Side-chain choices for a minibinder against a bacterial Y1 transposase

A tryptophan stands out in the binding site of this bacterial Y1_Tnp domain-containing transposase. It lies on a strand next to a helix, offering a partner both a broad ring and backbone hydrogen bonds.

Target sequence: MPRQPRLDIPNILHHVIVRGIERRDIFDDNHDRARFVSRLSELLTQSGTRCFAWALMSNHFHLLLMPTTVPLAQTMRRLLTGHAVYFNRRHKRTGHLFQNR

Starting minibinder, 86 residues: QLIPSYVITSENLMAGPFYPDGSPAKEIIEEGNKITFRVYDKNDNLIREIIFEIDDDPSTVRIIEYDPETGEVTRTYYDDDRATEY

Co-folded model of the target and the binder:
Amino acid sequence: MPRQPRLDIPNILHHVIVRGIERRDIFDDNHDRARFVSRLSELLTQSGTRCFAWALMSNHFHLLLMPTTVPLAQTMRRLLTGHAVYFNRRHKRTGHLFQNR
Amino acid sequence: QLIPSYVITSENLMAGPFYPDGSPAKEIIEEGNKITFRVYDKNDNLIREIIFEIDDDPSTVRIIEYDPETGEVTRTYYDDDRATEY
Repeated sequence: MPRQPRLDIPNILHHVIVRGIERRDIFDDNHDRARFVSRLSELLTQSGTRCFAWALMSNHFHLLLMPTTVPLAQTMRRLLTGHAVYFNRRHKRTGHLFQNR
Repeated sequence: QLIPSYVITSENLMAGPFYPDGSPAKEIIEEGNKITFRVYDKNDNLIREIIFEIDDDPSTVRIIEYDPETGEVTRTYYDDDRATEY
């Protein structure tokens, strides 16, 4: 089936992938995942960003987002920095958690 | 305010949607480079699939909507943008 560049979606959807450095786990348990989802909910509300789907594996996650006026990079920076600080403190780790950071 | 919904939870996966009306995706299926979210209505009729295809290049997102009474496809959406890595 050929791709069609536009349908009934009024704004651009963003498929975001974030991976742990060297394919390391970024969630050790569902406590880490639940905390991430709670923070995600807060940041999406603050930025007016819609989230259609999220999936949190052990060493990476996927988001399907539709931002409004706040740049997506700004929202992502806050999300990733907050999770790295939390994860490192909870699991007694130091250094970068995410691949492109 | 968004209300998080947990559609599936396992030892190594947590996934779901954030819909303003609280409708959850009920199934999340991972098959190689593809993740499919299936959304059902209150009568368990399939109404939407959100399909992430994470190929090397390009990655795509496809959303398929269904008539809950007939099961027939009513709309198909595509996003030609590549996945953004952060």

All structures and outcomes here are computed predictions, not assay measurements.

At the start, binder strand 2 pairs with target W54 and L56, and binder strand 8 with target H15 and I17. Edits always refer to the binder. Each variant is made from, and compared with, the best design so far, and its edits carry forward only where stated.

1. What does A15S+V61Y+E85W do? Result: Predicted binding is about the same. Binder position 15 still rests on target A55, Y61 adds target L13 to its neighbours, and W85 trades a salt bridge with target R19 for packing against I17 and R19. Gains and losses may cancel.

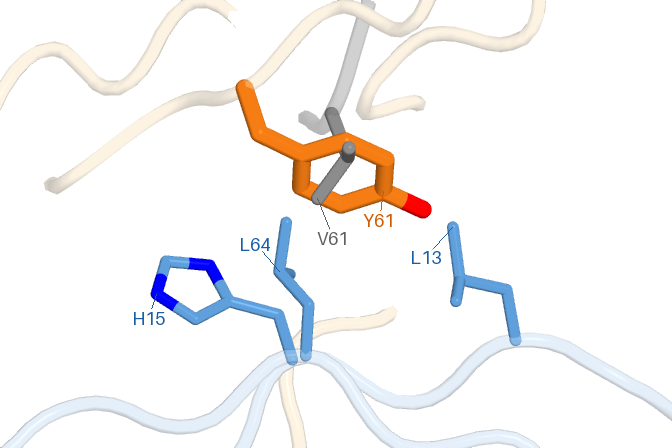
V61Y beside target L13, H15 and L64, with the old side chain gray, the new one orange and target residues blue. The close-ups each come from a single predicted structure, whose polar contacts are dashed; the description keeps to bonds found in a majority of the models.

2. How does F37Y, on strand 4, fare? Result: It performs about equally in silico. The ring stays against target A53, and its new hydroxyl bonds to the backbone of target W54. Binder P17 loses its own bond to that residue, suggesting an even exchange.

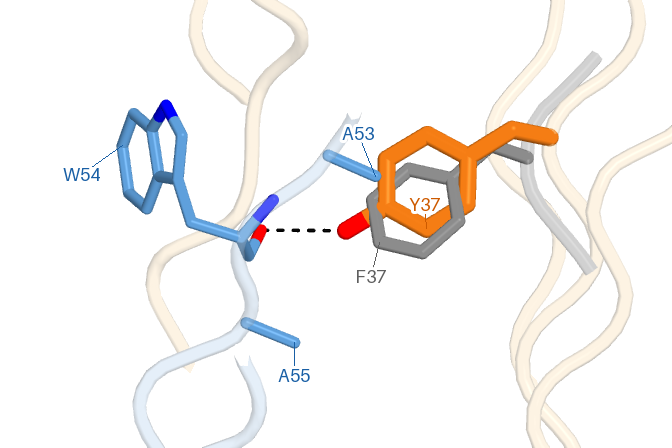
F37Y beside target A53, W54 and A55.

3. And F37A at the same position? Result: It is predicted to impair binding. Alanine presumably cannot cover target A53 as the ring does, although the modelled placement is too uncertain to confirm this.

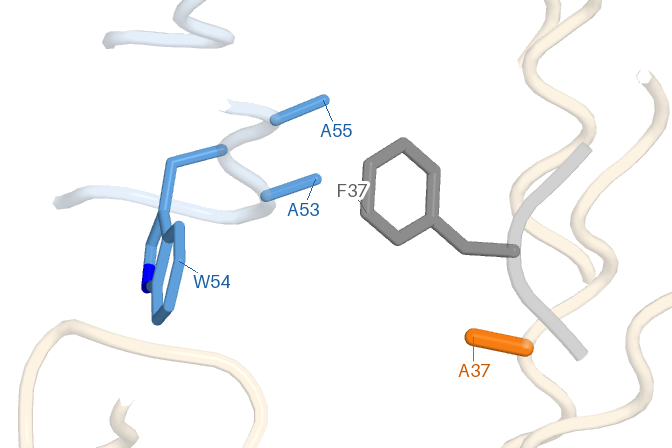
F37A with target A53, W54 and A55.

4. What follows from M14W+V61I+Y86F? Result: Expected binding is essentially unchanged. On strand 2, W14 hydrogen-bonds to target N30 and packs against target A34 and L56, but leaves W54. Binder I61 and F86 keep the same packing partners, while backbone bonds from positions 10, 12 and 86 disappear.

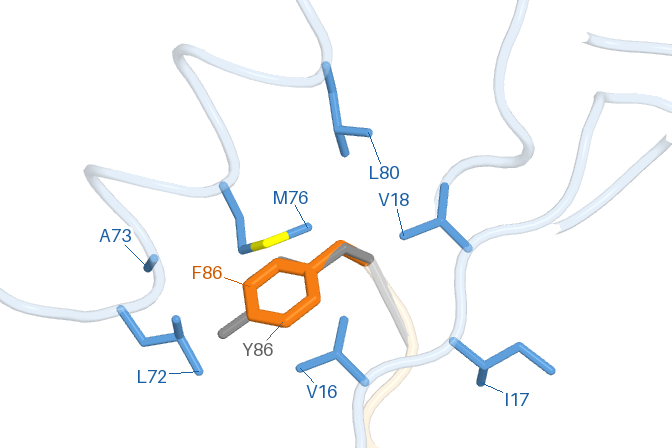
Y86F among target V16, I17, L72, A73 and M76.

5. What happens with Y86M, at the binder's last residue? Result: Predicted binding holds roughly level. Methionine loses target L72 but keeps V16, A73, M76 and the backbone bond to I17. A ring appears dispensable on this greasy patch.

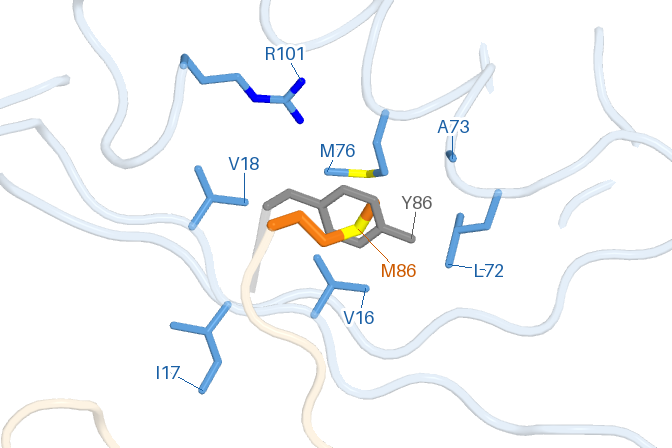
Y86M among target V16, I17, L72, A73 and M76.

6. What is the effect of G16F, on strand 2? Result: The variant underperforms in silico. Glycine bonds through its backbone to target W54, and so close an approach probably leaves little room for a ring. No reliable structure shows the new contacts.

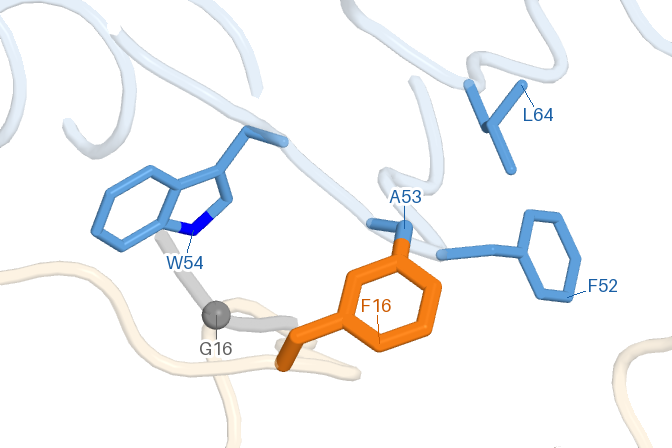
G16F near target F52, A53, W54 and L64.

7. How does I8E+P17V+F52M compare? Result: It brings a large predicted gain, and all three edits carry forward. On strand 1, where isoleucine has no lasting contact, E8 hydrogen-bonds to target N30. V17 retains the backbone bond to target W54. On strand 5, M52 exchanges target A53 for H62 while keeping L64. Nearby, binder I54 gains backbone bonds to target H60 and H62, and binder D56 to target R19. Flexible methionine may let that loop settle closer, but no edit is tested alone.

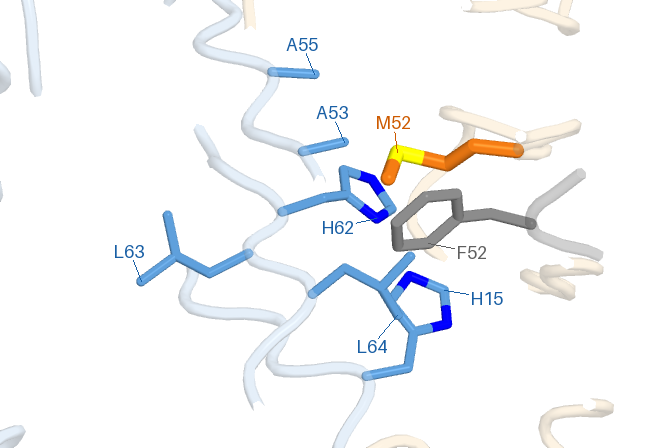
F52M beside target A53, H62 and L64.

8. What does M14W+A15V+A83M do to this new design? Result: A weaker binder is expected. W14 hydrogen-bonds to target N30, while binder E8 loses its bond there. V15 stays on target A55, M83 packs against target I17, and binder G16 loses a bond to target W54. Added bulk may disturb strand 2, though the edits cannot be separated.

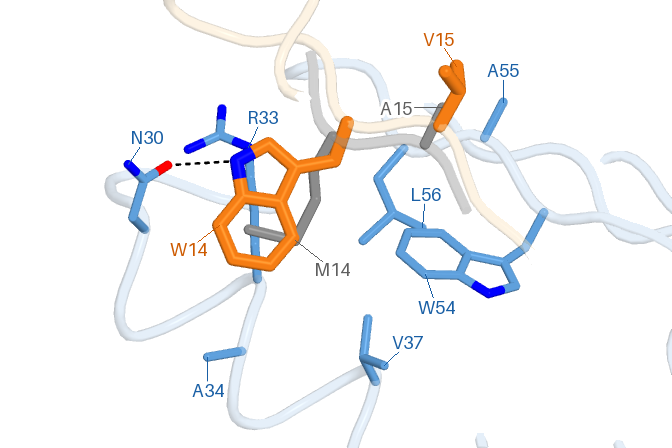
M14W and A15V with target N30, R33, A34, W54, A55 and L56.

9. What about G16N? Result: The predicted loss is large. Asparagine keeps the backbone pairing with target W54 and packs against it, but other backbone bonds to that residue, from binder positions 16 and 17, vanish. Together with G16F, this suggests that the spot suits glycine's lack of a side chain.

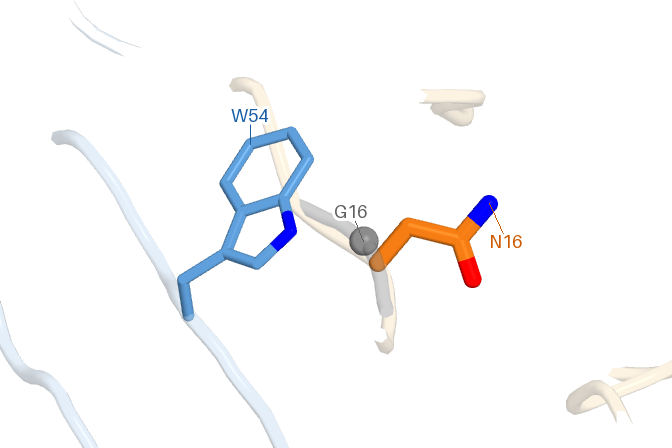
G16N next to target W54.

10. Where does M14Y+V61F+T84H stand? Result: It underperforms the best design so far in silico. Y14 adds packing with target L56, F61 with target L13, and H84 with target H14, to which it also hydrogen-bonds. However, binder I54 and D56 lose their backbone bonds to target H60, H62 and R19, which may outweigh the additions.

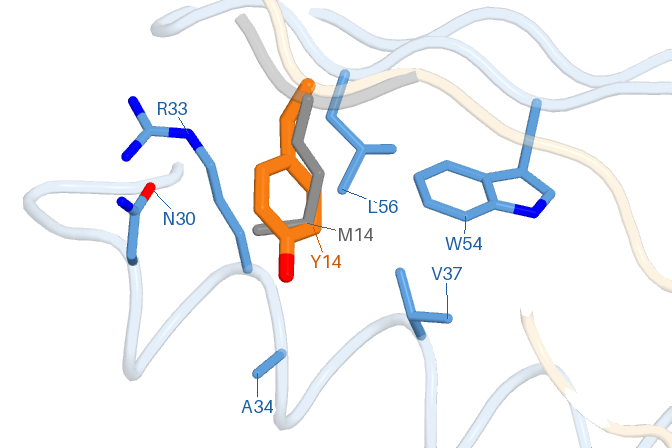
M14Y beside target N30, R33, W54 and L56.

11. What comes of E8Q+V17Y+Y86F? Result: The combination is predicted to impair binding. Q8 still bonds to target N30 but no longer packs against it, while Y17 and F86 preserve the earlier contacts. The cost may lie elsewhere, as binder D56 loses its salt bridge to target R19, and binder G16 and I54 lose backbone bonds.

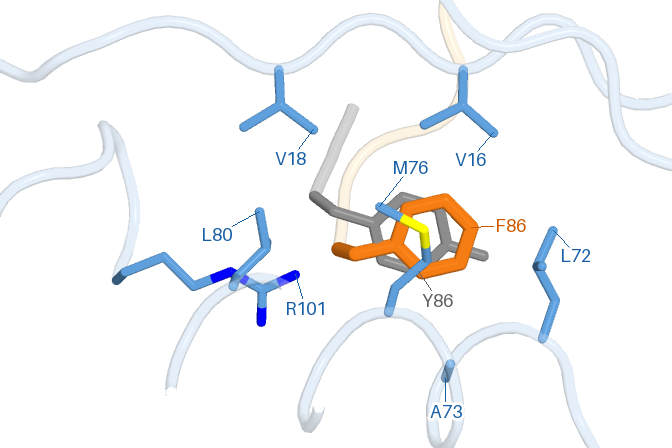
Y86F with target V16, L72, A73, M76 and R101.

12. How does V17F+D56G+A83V perform? Result: It is expected to be a much weaker binder. Glycine removes the loop carboxylate that pairs with target R19 and R23, and F17 only grazes target W54, without valine's backbone bond. V83 does pack against target I17. Lost charge pairing is a plausible cause, but is not isolated.

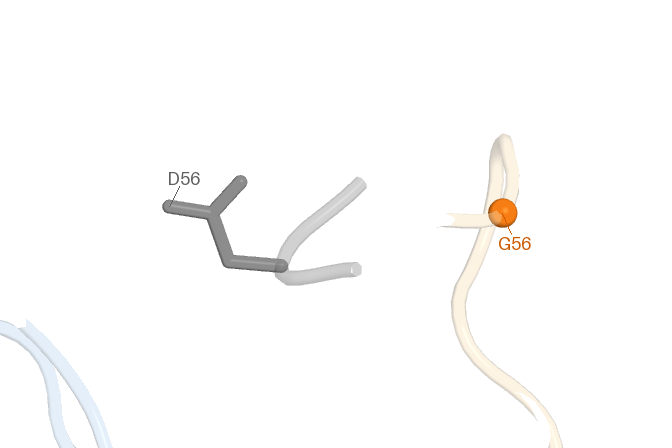
D56G, with the old binder laid onto the new pose and no target residue near enough to draw.

13. What does M14F do alone? Result: It gives a predicted loss. Phenylalanine keeps the backbone pairing with target L56, but shifts its packing from target W54 to L56, and binder E8 loses its bond to target N30. Pliable methionine seems to fit better between the target's helix and tryptophan.

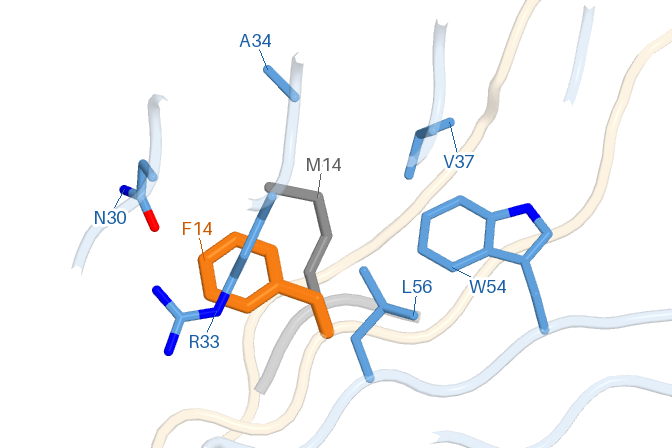
M14F among target N30, R33, W54 and L56.

14. What is the outcome of E8R+A15L+E65V? Result: It underperforms by a wide margin in silico. R8 lets go of target N30, L15 remains on target A55, and V65 loses a faint contact with target F52. Backbone bonds from binder G16 and I54 also go. Charge reversal near target R33, or crowding by leucine, could contribute.

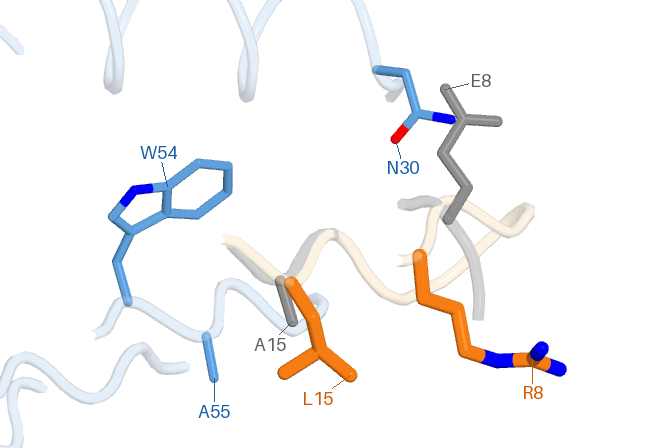
A15L and E8R with target N30, W54 and A55.

15. And N12Y+L13M+E65D? Result: These edits are predicted to impair binding greatly. Y12 keeps the backbone bond to target R33, M13 still lies against target M57, and D65 gives up only a glancing touch on target F52. These local contacts do not explain the drop, though farther away binder I54 and D56 lose backbone bonds.

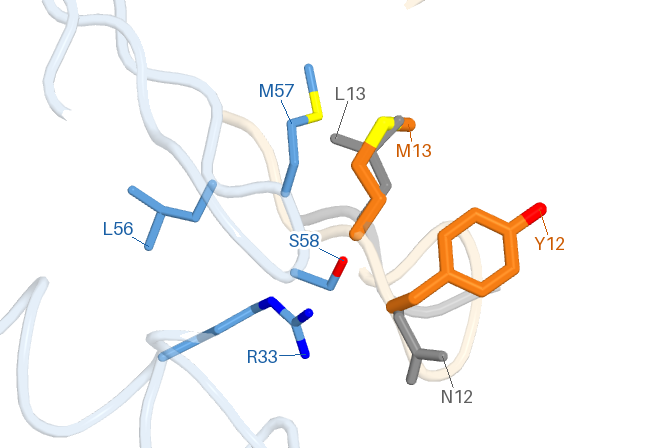
N12Y and L13M near target R33, L56, M57 and S58.

16. How does R82Y, in the loop before strand 8, fare? Result: It is predicted to improve binding and carries forward. Arginine only brushes target H14 and H15, whereas tyrosine packs against target L13 and H15. Binder A83 gains a backbone bond to target L13, although binder T84 loses its bond to target I17. A flat ring probably suits this leucine and histidine surface better than a mobile, charged chain.

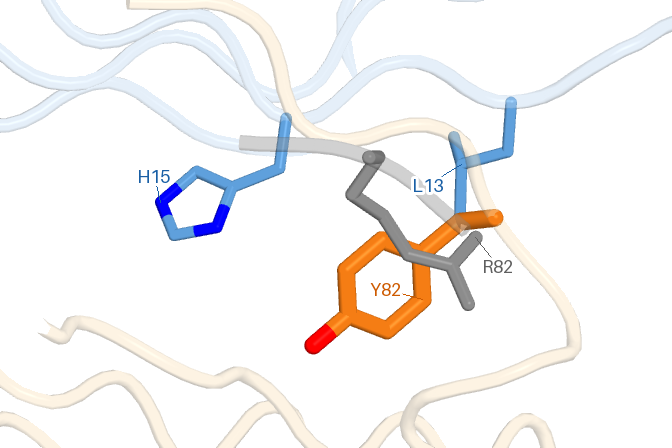
R82Y beside target L13 and H15, with the old binder laid onto the new pose.

17. What does M14F+D81E+Y82D do? Result: A large predicted loss follows. D82 abandons the ring's contacts with target L13 and H15, E81 loses the salt bridge to target R3, and F14 again leaves target W54. Each may contribute.

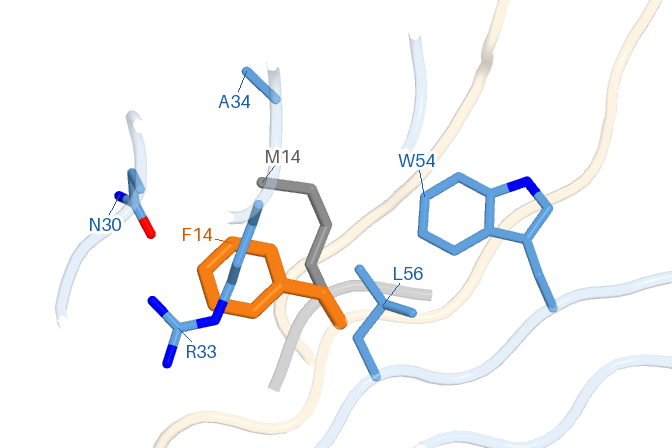
M14F beside target N30, R33, A34, W54 and L56.

The best design overall carries I8E+P17V+F52M+R82Y and far outperforms the start in silico, with a confidently modelled interface.

Final sequence: QLIPSYVETSENLMAGVFYPDGSPAKEIIEEGNKITFRVYDKNDNLIREIIMEIDDDPSTVRIIEYDPETGEVTRTYYDDDYATEY

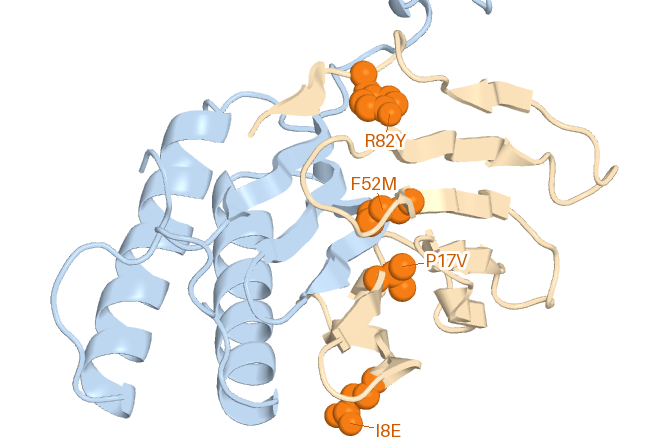
The final complex, with the target pale blue, the binder pale orange and side chains that differ from the start as orange spheres.

The predictions favor a binder that pairs its backbone with the target on both sides of the site. On strand 2 they favor flexible M14 and G16 beside target W54, with F18, never varied here, against target V37, L40 and L44. They also favor an aromatic ring at binder position 37 over target A53, and tyrosine at 82 against target L13 and H15.

Binder E8, V17 and M52 are favored as a set, accompanied by backbone bonds from the I54 loop to target H60 and H62. Binder aspartates 56, 80 and 81 meet target R19 and R3, though their individual worth is untested. Position 86 appears more tolerant, accepting methionine in the starting design.

The predictions argue against replacing binder G16, shrinking F37 to alanine or putting phenylalanine at 14. They also disfavor combinations that add packing while giving up backbone bonds or salt bridges from the binder's loop at positions 54 to 56.